Q: What is the target, and where does the binder sit? The binder is a nanobody, numbered sequentially along its chain.

Target: MEYYNELWFSFTFDLLNSYDPYYEEPERLDSPEQLNNLLQKYGVLCDETVALKELTAVRAYRDRLRDLIISGSDEQLGEFLTESELRSPLRPRLNAQGDGNFRYVYNPPDKNTGSLADRILAVCSRTLGRELTLYGRPRLKVCVSDPCREIFSDHSKNGLQRFCSKRCSTRYHVKKHRESQ

Starting nanobody: QVQLVESGGSLVQPGGSLRLSCAASGRSISVYDMGWFRQAPGKEREFVAAIRGGSGSTNYADSAKGRFTLSRDNTKNTVYLQMNSLKPDDTAVYYCAADLYAANIRVPEFYEYWGQGTQVTVSS

A: It is a CGNR zinc finger domain-containing protein from Bacillales. The site is helical, with nonpolar side chains among charged ones. Binder L100 lies against target F80, and binder Y101 against target A60 and Y61. Salt bridges join binder R27 to target E83, binder D33 to target R64, and binder D99 and E112 to target R87. All structures and binding effects here are inferred by computation, not measured.

Q: What does S30→R/Y101→M do, in CDR1 and CDR3?

A: Predicted affinity decreases. Originally, S30 hydrogen-bonds to target E79, while Y101 fits among target A57, A60, Y61 and L121 and hydrogen-bonds to D118. The candidate cannot be placed reliably, so its own contacts are unknown.

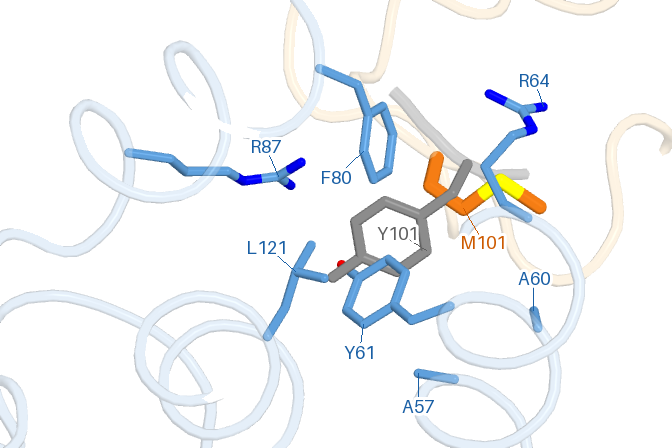
Y101→M near target A60, Y61 and L121, with the old side chain gray, the new one orange and target residues blue. Each close-up shows one of several predicted models, with close polar atoms joined by dashes; some don't hold up in repeat predictions, and the text doesn't count them.

Q: And S30→R/V31→I, both in CDR1?

A: Predicted affinity decreases sharply. V31 rests against target Q76, E79 and F80, with its backbone bonded to R64. Two larger neighbors might crowd this patch, but no dependable binding geometry emerges to show it.

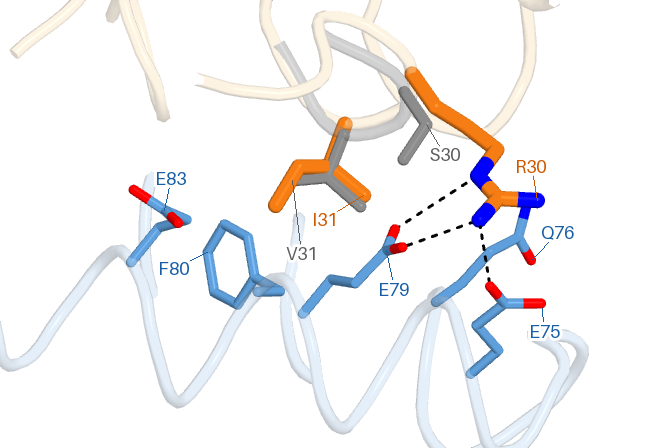
S30→R/V31→I beside target Q76, E79 and F80.

Q: What about G54→V/Y101→M, in CDR2 and CDR3?

A: Again predicted affinity decreases, leaving the starting design as the current lead. G54 has a backbone hydrogen bond to target Q76, and methionine lacks the ring and hydroxyl of Y101. With the candidate's placement uncertain, neither replacement can be singled out.

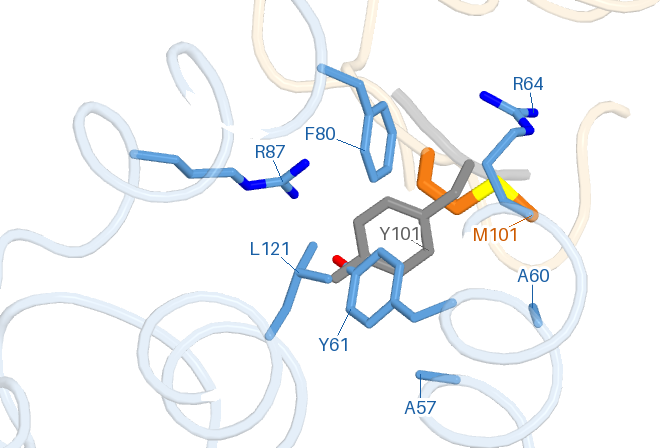
Y101→M among target A57, A60 and Y61.

Q: How does D99→E/E112→A in CDR3 fare?

A: Predicted affinity increases, and this becomes the current lead. E99 keeps the salt bridge to target R87, while A112 gives up its own. Binder S30 also loses its bond to target E79, and binder Y101 its packing on R87. One longer acid may serve that arginine better than the original pair, though the replacements are not separated.

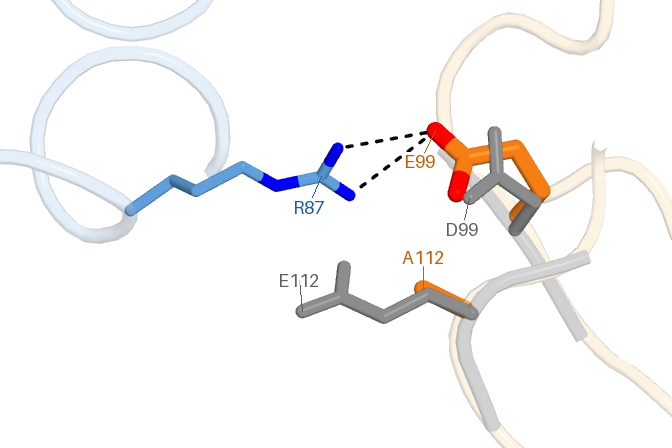
D99→E/E112→A beside target R87.

Q: What follows from E99→D/A103→Q in the same loop?

A: A large decrease in predicted affinity, with no trustworthy placement. Aspartate shortens the acid that reaches target R87, and glutamine adds bulk where A103 only grazes target T56 and A60. Either could be responsible.

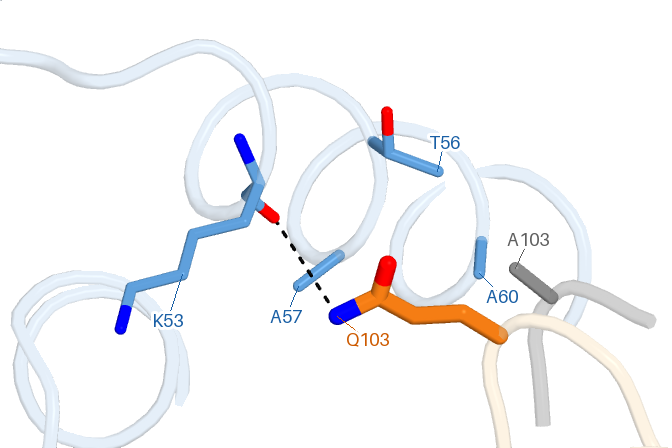
A103→Q near target T56 and A60.

Q: And L100→F/Y101→F, also in CDR3?

A: Predicted affinity decreases steeply. L100 nestles against target F80, E83 and S84, where a rigid ring may not fit. F101 lacks the hydroxyl that bonds to target D118. The new contacts remain unresolved.

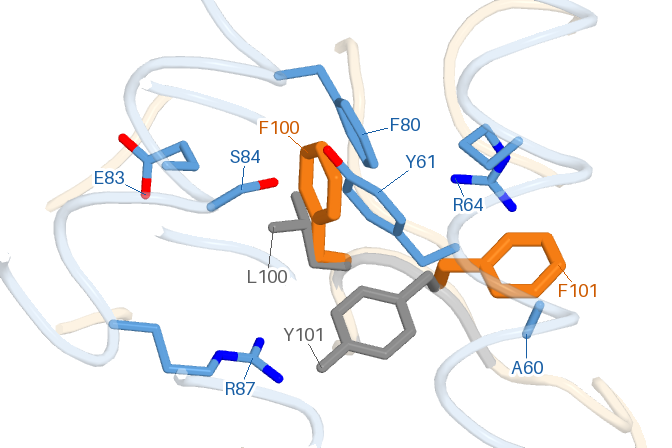
L100→F/Y101→F, overlaid on the earlier design's pose, near target Y61, F80 and S84.

Q: What happens with S30→N/Y32→N/G53→A, across CDR1 and CDR2?

A: Predicted affinity decreases. Positions 30 and 53 stay marginal, but N32 loses the tyrosine's packing and hydrogen bond with target E83, plausibly because it is too short. Binder G54 also loses its bond to target Q76, although binder L100 gains contact with target R87.

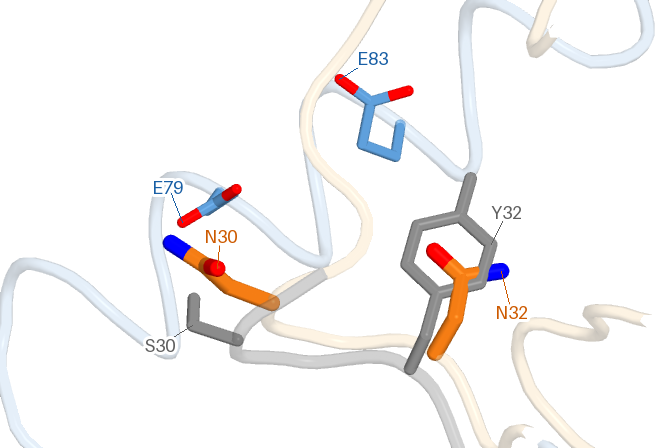
S30→N/Y32→N beside target E79 and E83.

Q: How about G53→K/E99→S, in CDR2 and CDR3?

A: Predicted affinity decreases greatly, and the binding geometry is uncertain. Serine cannot reproduce the salt bridge from E99 to target R87, while lysine brings positive charge to a position that brushes target R64. Both look electrostatically unfavorable.

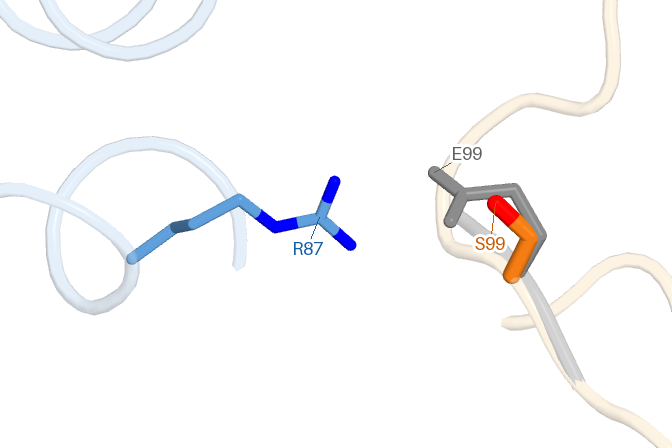
E99→S, overlaid on the earlier design's pose, near target R87.

Q: What does S30→R/V31→I/G54→V give?

A: Predicted affinity is essentially unchanged, so the current lead stays. R30 turns a glancing contact with target E79 into a salt bridge, and I31 trades target Q76 for E83, so both larger residues fit here. V54 keeps the backbone bond to Q76 and adds packing on target R64 and L68. These contacts do not explain the lack of gain.

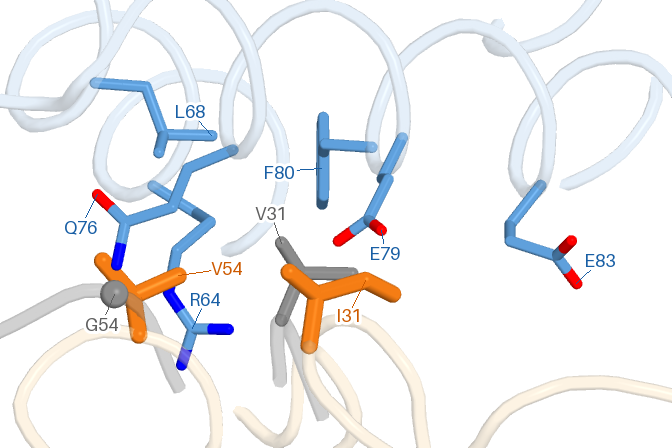
V31→I/G54→V among target R64, L68, E79 and F80.

Q: What about L100→I/Y101→F in CDR3?

A: It brings a large decrease in predicted affinity, without a reliable docking geometry. Isoleucine branches closer to the backbone than leucine and may sit poorly against target F80, E83 and S84. Phenylalanine again cannot hydrogen-bond to target D118, so either replacement could matter.

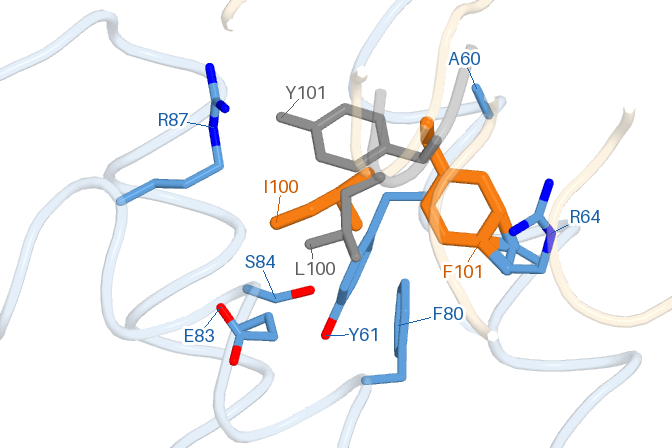
L100→I/Y101→F near target Y61, F80, E83 and S84.

Q: And R52→L/Y113→F, in CDR2 and CDR3?

A: This candidate's predicted affinity decreases. Leucine removes a positive charge close to target R64, position 113 still only skims target R87, and binder A103 gains packing on target T56. Relieving repulsion would ordinarily help, so the contacts leave the result unexplained.

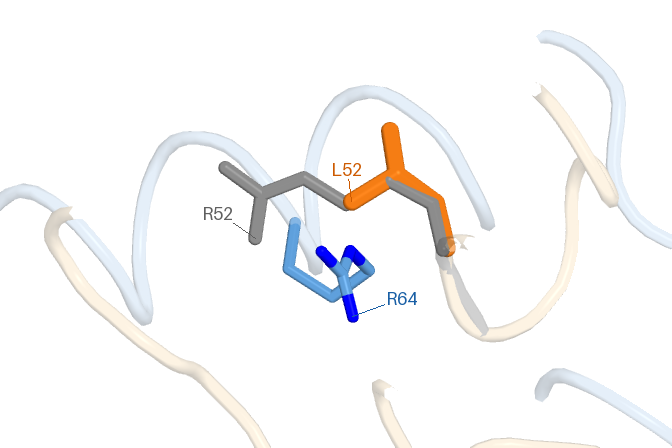
R52→L beside target R64.

Q: How does G54→V/Y101→M/Y111→W fare in those same loops?

A: Predicted affinity increases, making it the current lead. V54 adds contact with target R64 and L68. M101 keeps target A60 and Y61 and gains R64, but gives up A57, L121 and D118. Position 111 has no stable target contact before or after. Elsewhere, binder E99 gains a hydrogen bond to target Y61, binder L100 meets target R87, and the backbone of binder E109 bonds to target K53. Since G54→V/Y101→M lowers predicted affinity in the starting design, the gain may depend on W111 or D99→E/E112→A reshaping CDR3.

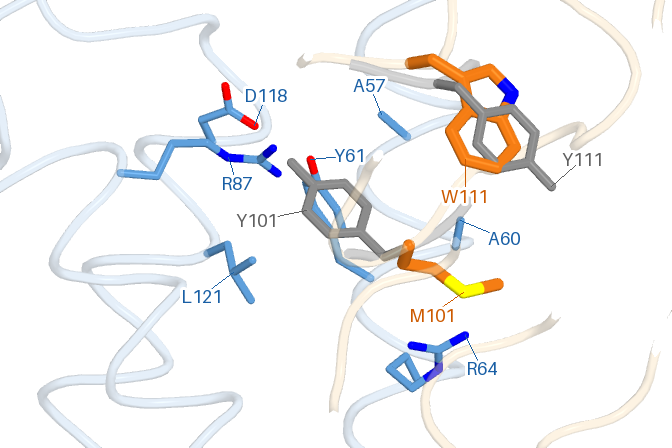
Y101→M/Y111→W with target A60, Y61, R64 and D118.

Q: What does E99→D/E109→Q do in CDR3?

A: Predicted affinity decreases sharply. D99 retains the salt bridge to target R87 but loses the hydrogen bond to Y61, and Q109 loses the backbone bond to target K53. Glutamate's extra length may let position 99 reach both partners, though both losses could contribute.

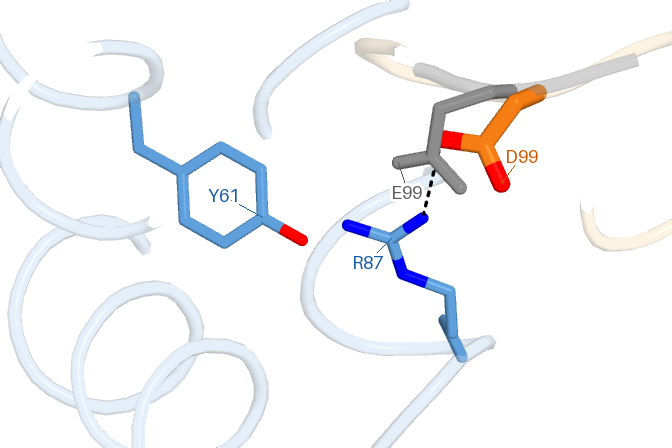
E99→D near target Y61 and R87.

Q: And D33→Y/V54→S, in CDR1 and CDR2?

A: The decrease in predicted affinity is large, and the placement is unclear. Tyrosine cannot replace the salt bridge from D33 to target R64, while serine offers less nonpolar surface where V54 leans on target R64 and L68.

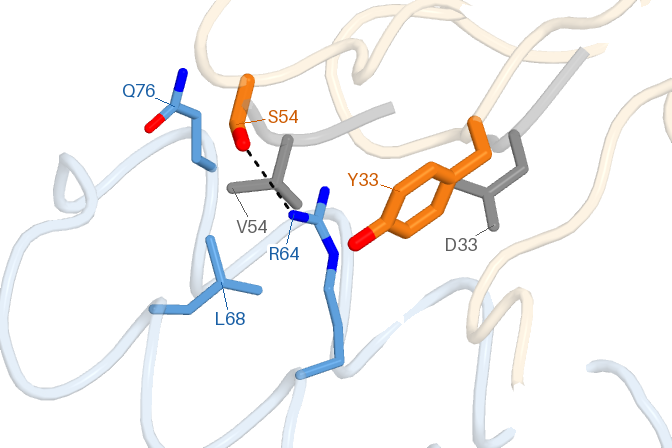
D33→Y/V54→S near target R64, L68 and Q76.

Q: What comes of L100→I/F110→L/Y113→R, all in CDR3?

A: Predicted affinity decreases greatly, with no credible bound arrangement. Besides reshaping L100, this removes the F110 ring from target K53 and T56 and puts a positive charge where Y113 touches target R87. Poorer packing and repulsion are both plausible.

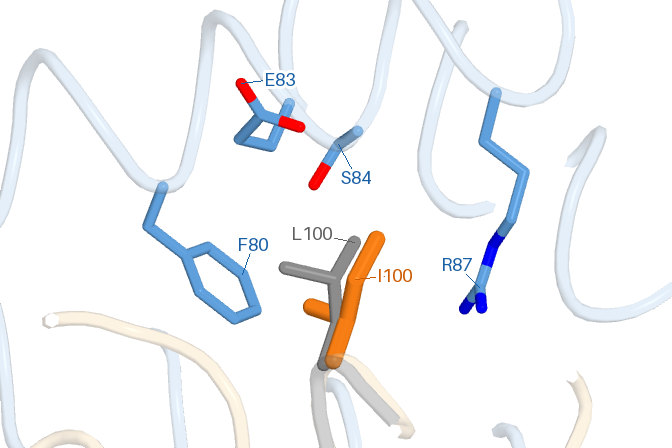
L100→I, overlaid on the earlier design's pose, near target F80, E83, S84 and R87.

Q: How about V31→I/S55→G, in CDR1 and CDR2?

A: Predicted affinity increases, and both replacements enter the current lead. I31 keeps target Q76 and E79 and also reaches F80, while binder E109 gains packing against target K53. Position 55 has no lasting target contact either way. Extra nonpolar contact may help, as may glycine's backbone freedom.

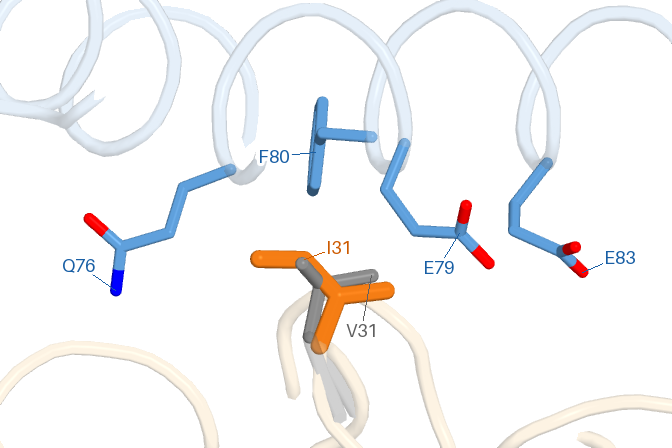
V31→I beside target Q76, E79 and F80.

Q: And R52→Y/F110→Q/Y113→Q, in CDR2 and CDR3?

A: A steep decrease in predicted affinity follows, and the new contacts are unknown. Tyrosine removes the charge near target R64, while glutamines replace rings lying against target K53, T56 and R87. Losing that aromatic surface may be costly.

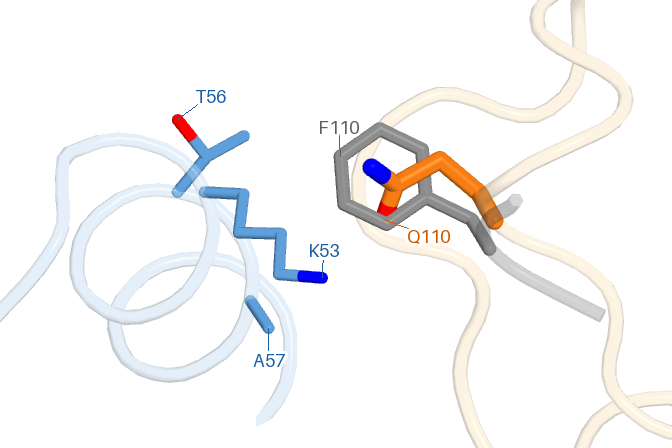
F110→Q near target K53, T56 and A57.

Q: Which design is best overall?

A: The one carrying V31→I/G54→V/S55→G/D99→E/Y101→M/Y111→W/E112→A. Its predicted affinity is far above the starting design's, and its interface is modelled with confidence.

Final nanobody: QVQLVESGGSLVQPGGSLRLSCAASGRSISIYDMGWFRQAPGKEREFVAAIRGVGGSTNYADSAKGRFTLSRDNTKNTVYLQMNSLKPDDTAVYYCAAELMAANIRVPEFWAYWGQGTQVTVSS

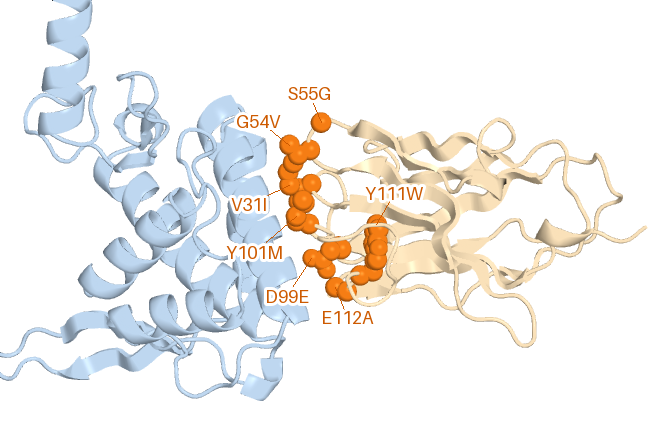
The final complex, with the target pale blue, the binder pale orange and side chains that differ from the start as orange spheres.

Q: What does this target want from a binder?

A: The predictions favor acids facing its arginines: binder D33 at target R64, and a glutamate at binder position 99, long enough to reach both target R87 and Y61. Binder R27 and Y32 hold target E83. Nonpolar side chains fill the rest, with binder I31 and L100 on target F80, binder V54 on target R64 and L68, and binder M101 on target A60 and Y61. The rings of binder F110 and Y113 cover target K53, T56 and R87.

The predictions disfavor candidates that shorten E99, remove either acid, reshape L100, replace R52, or swap Y32, F110 or Y113 for nonaromatic residues. Every replacement comes in a combination, so these preferences are inferences, and I31, V54 and M101 accompany gains only in some backgrounds.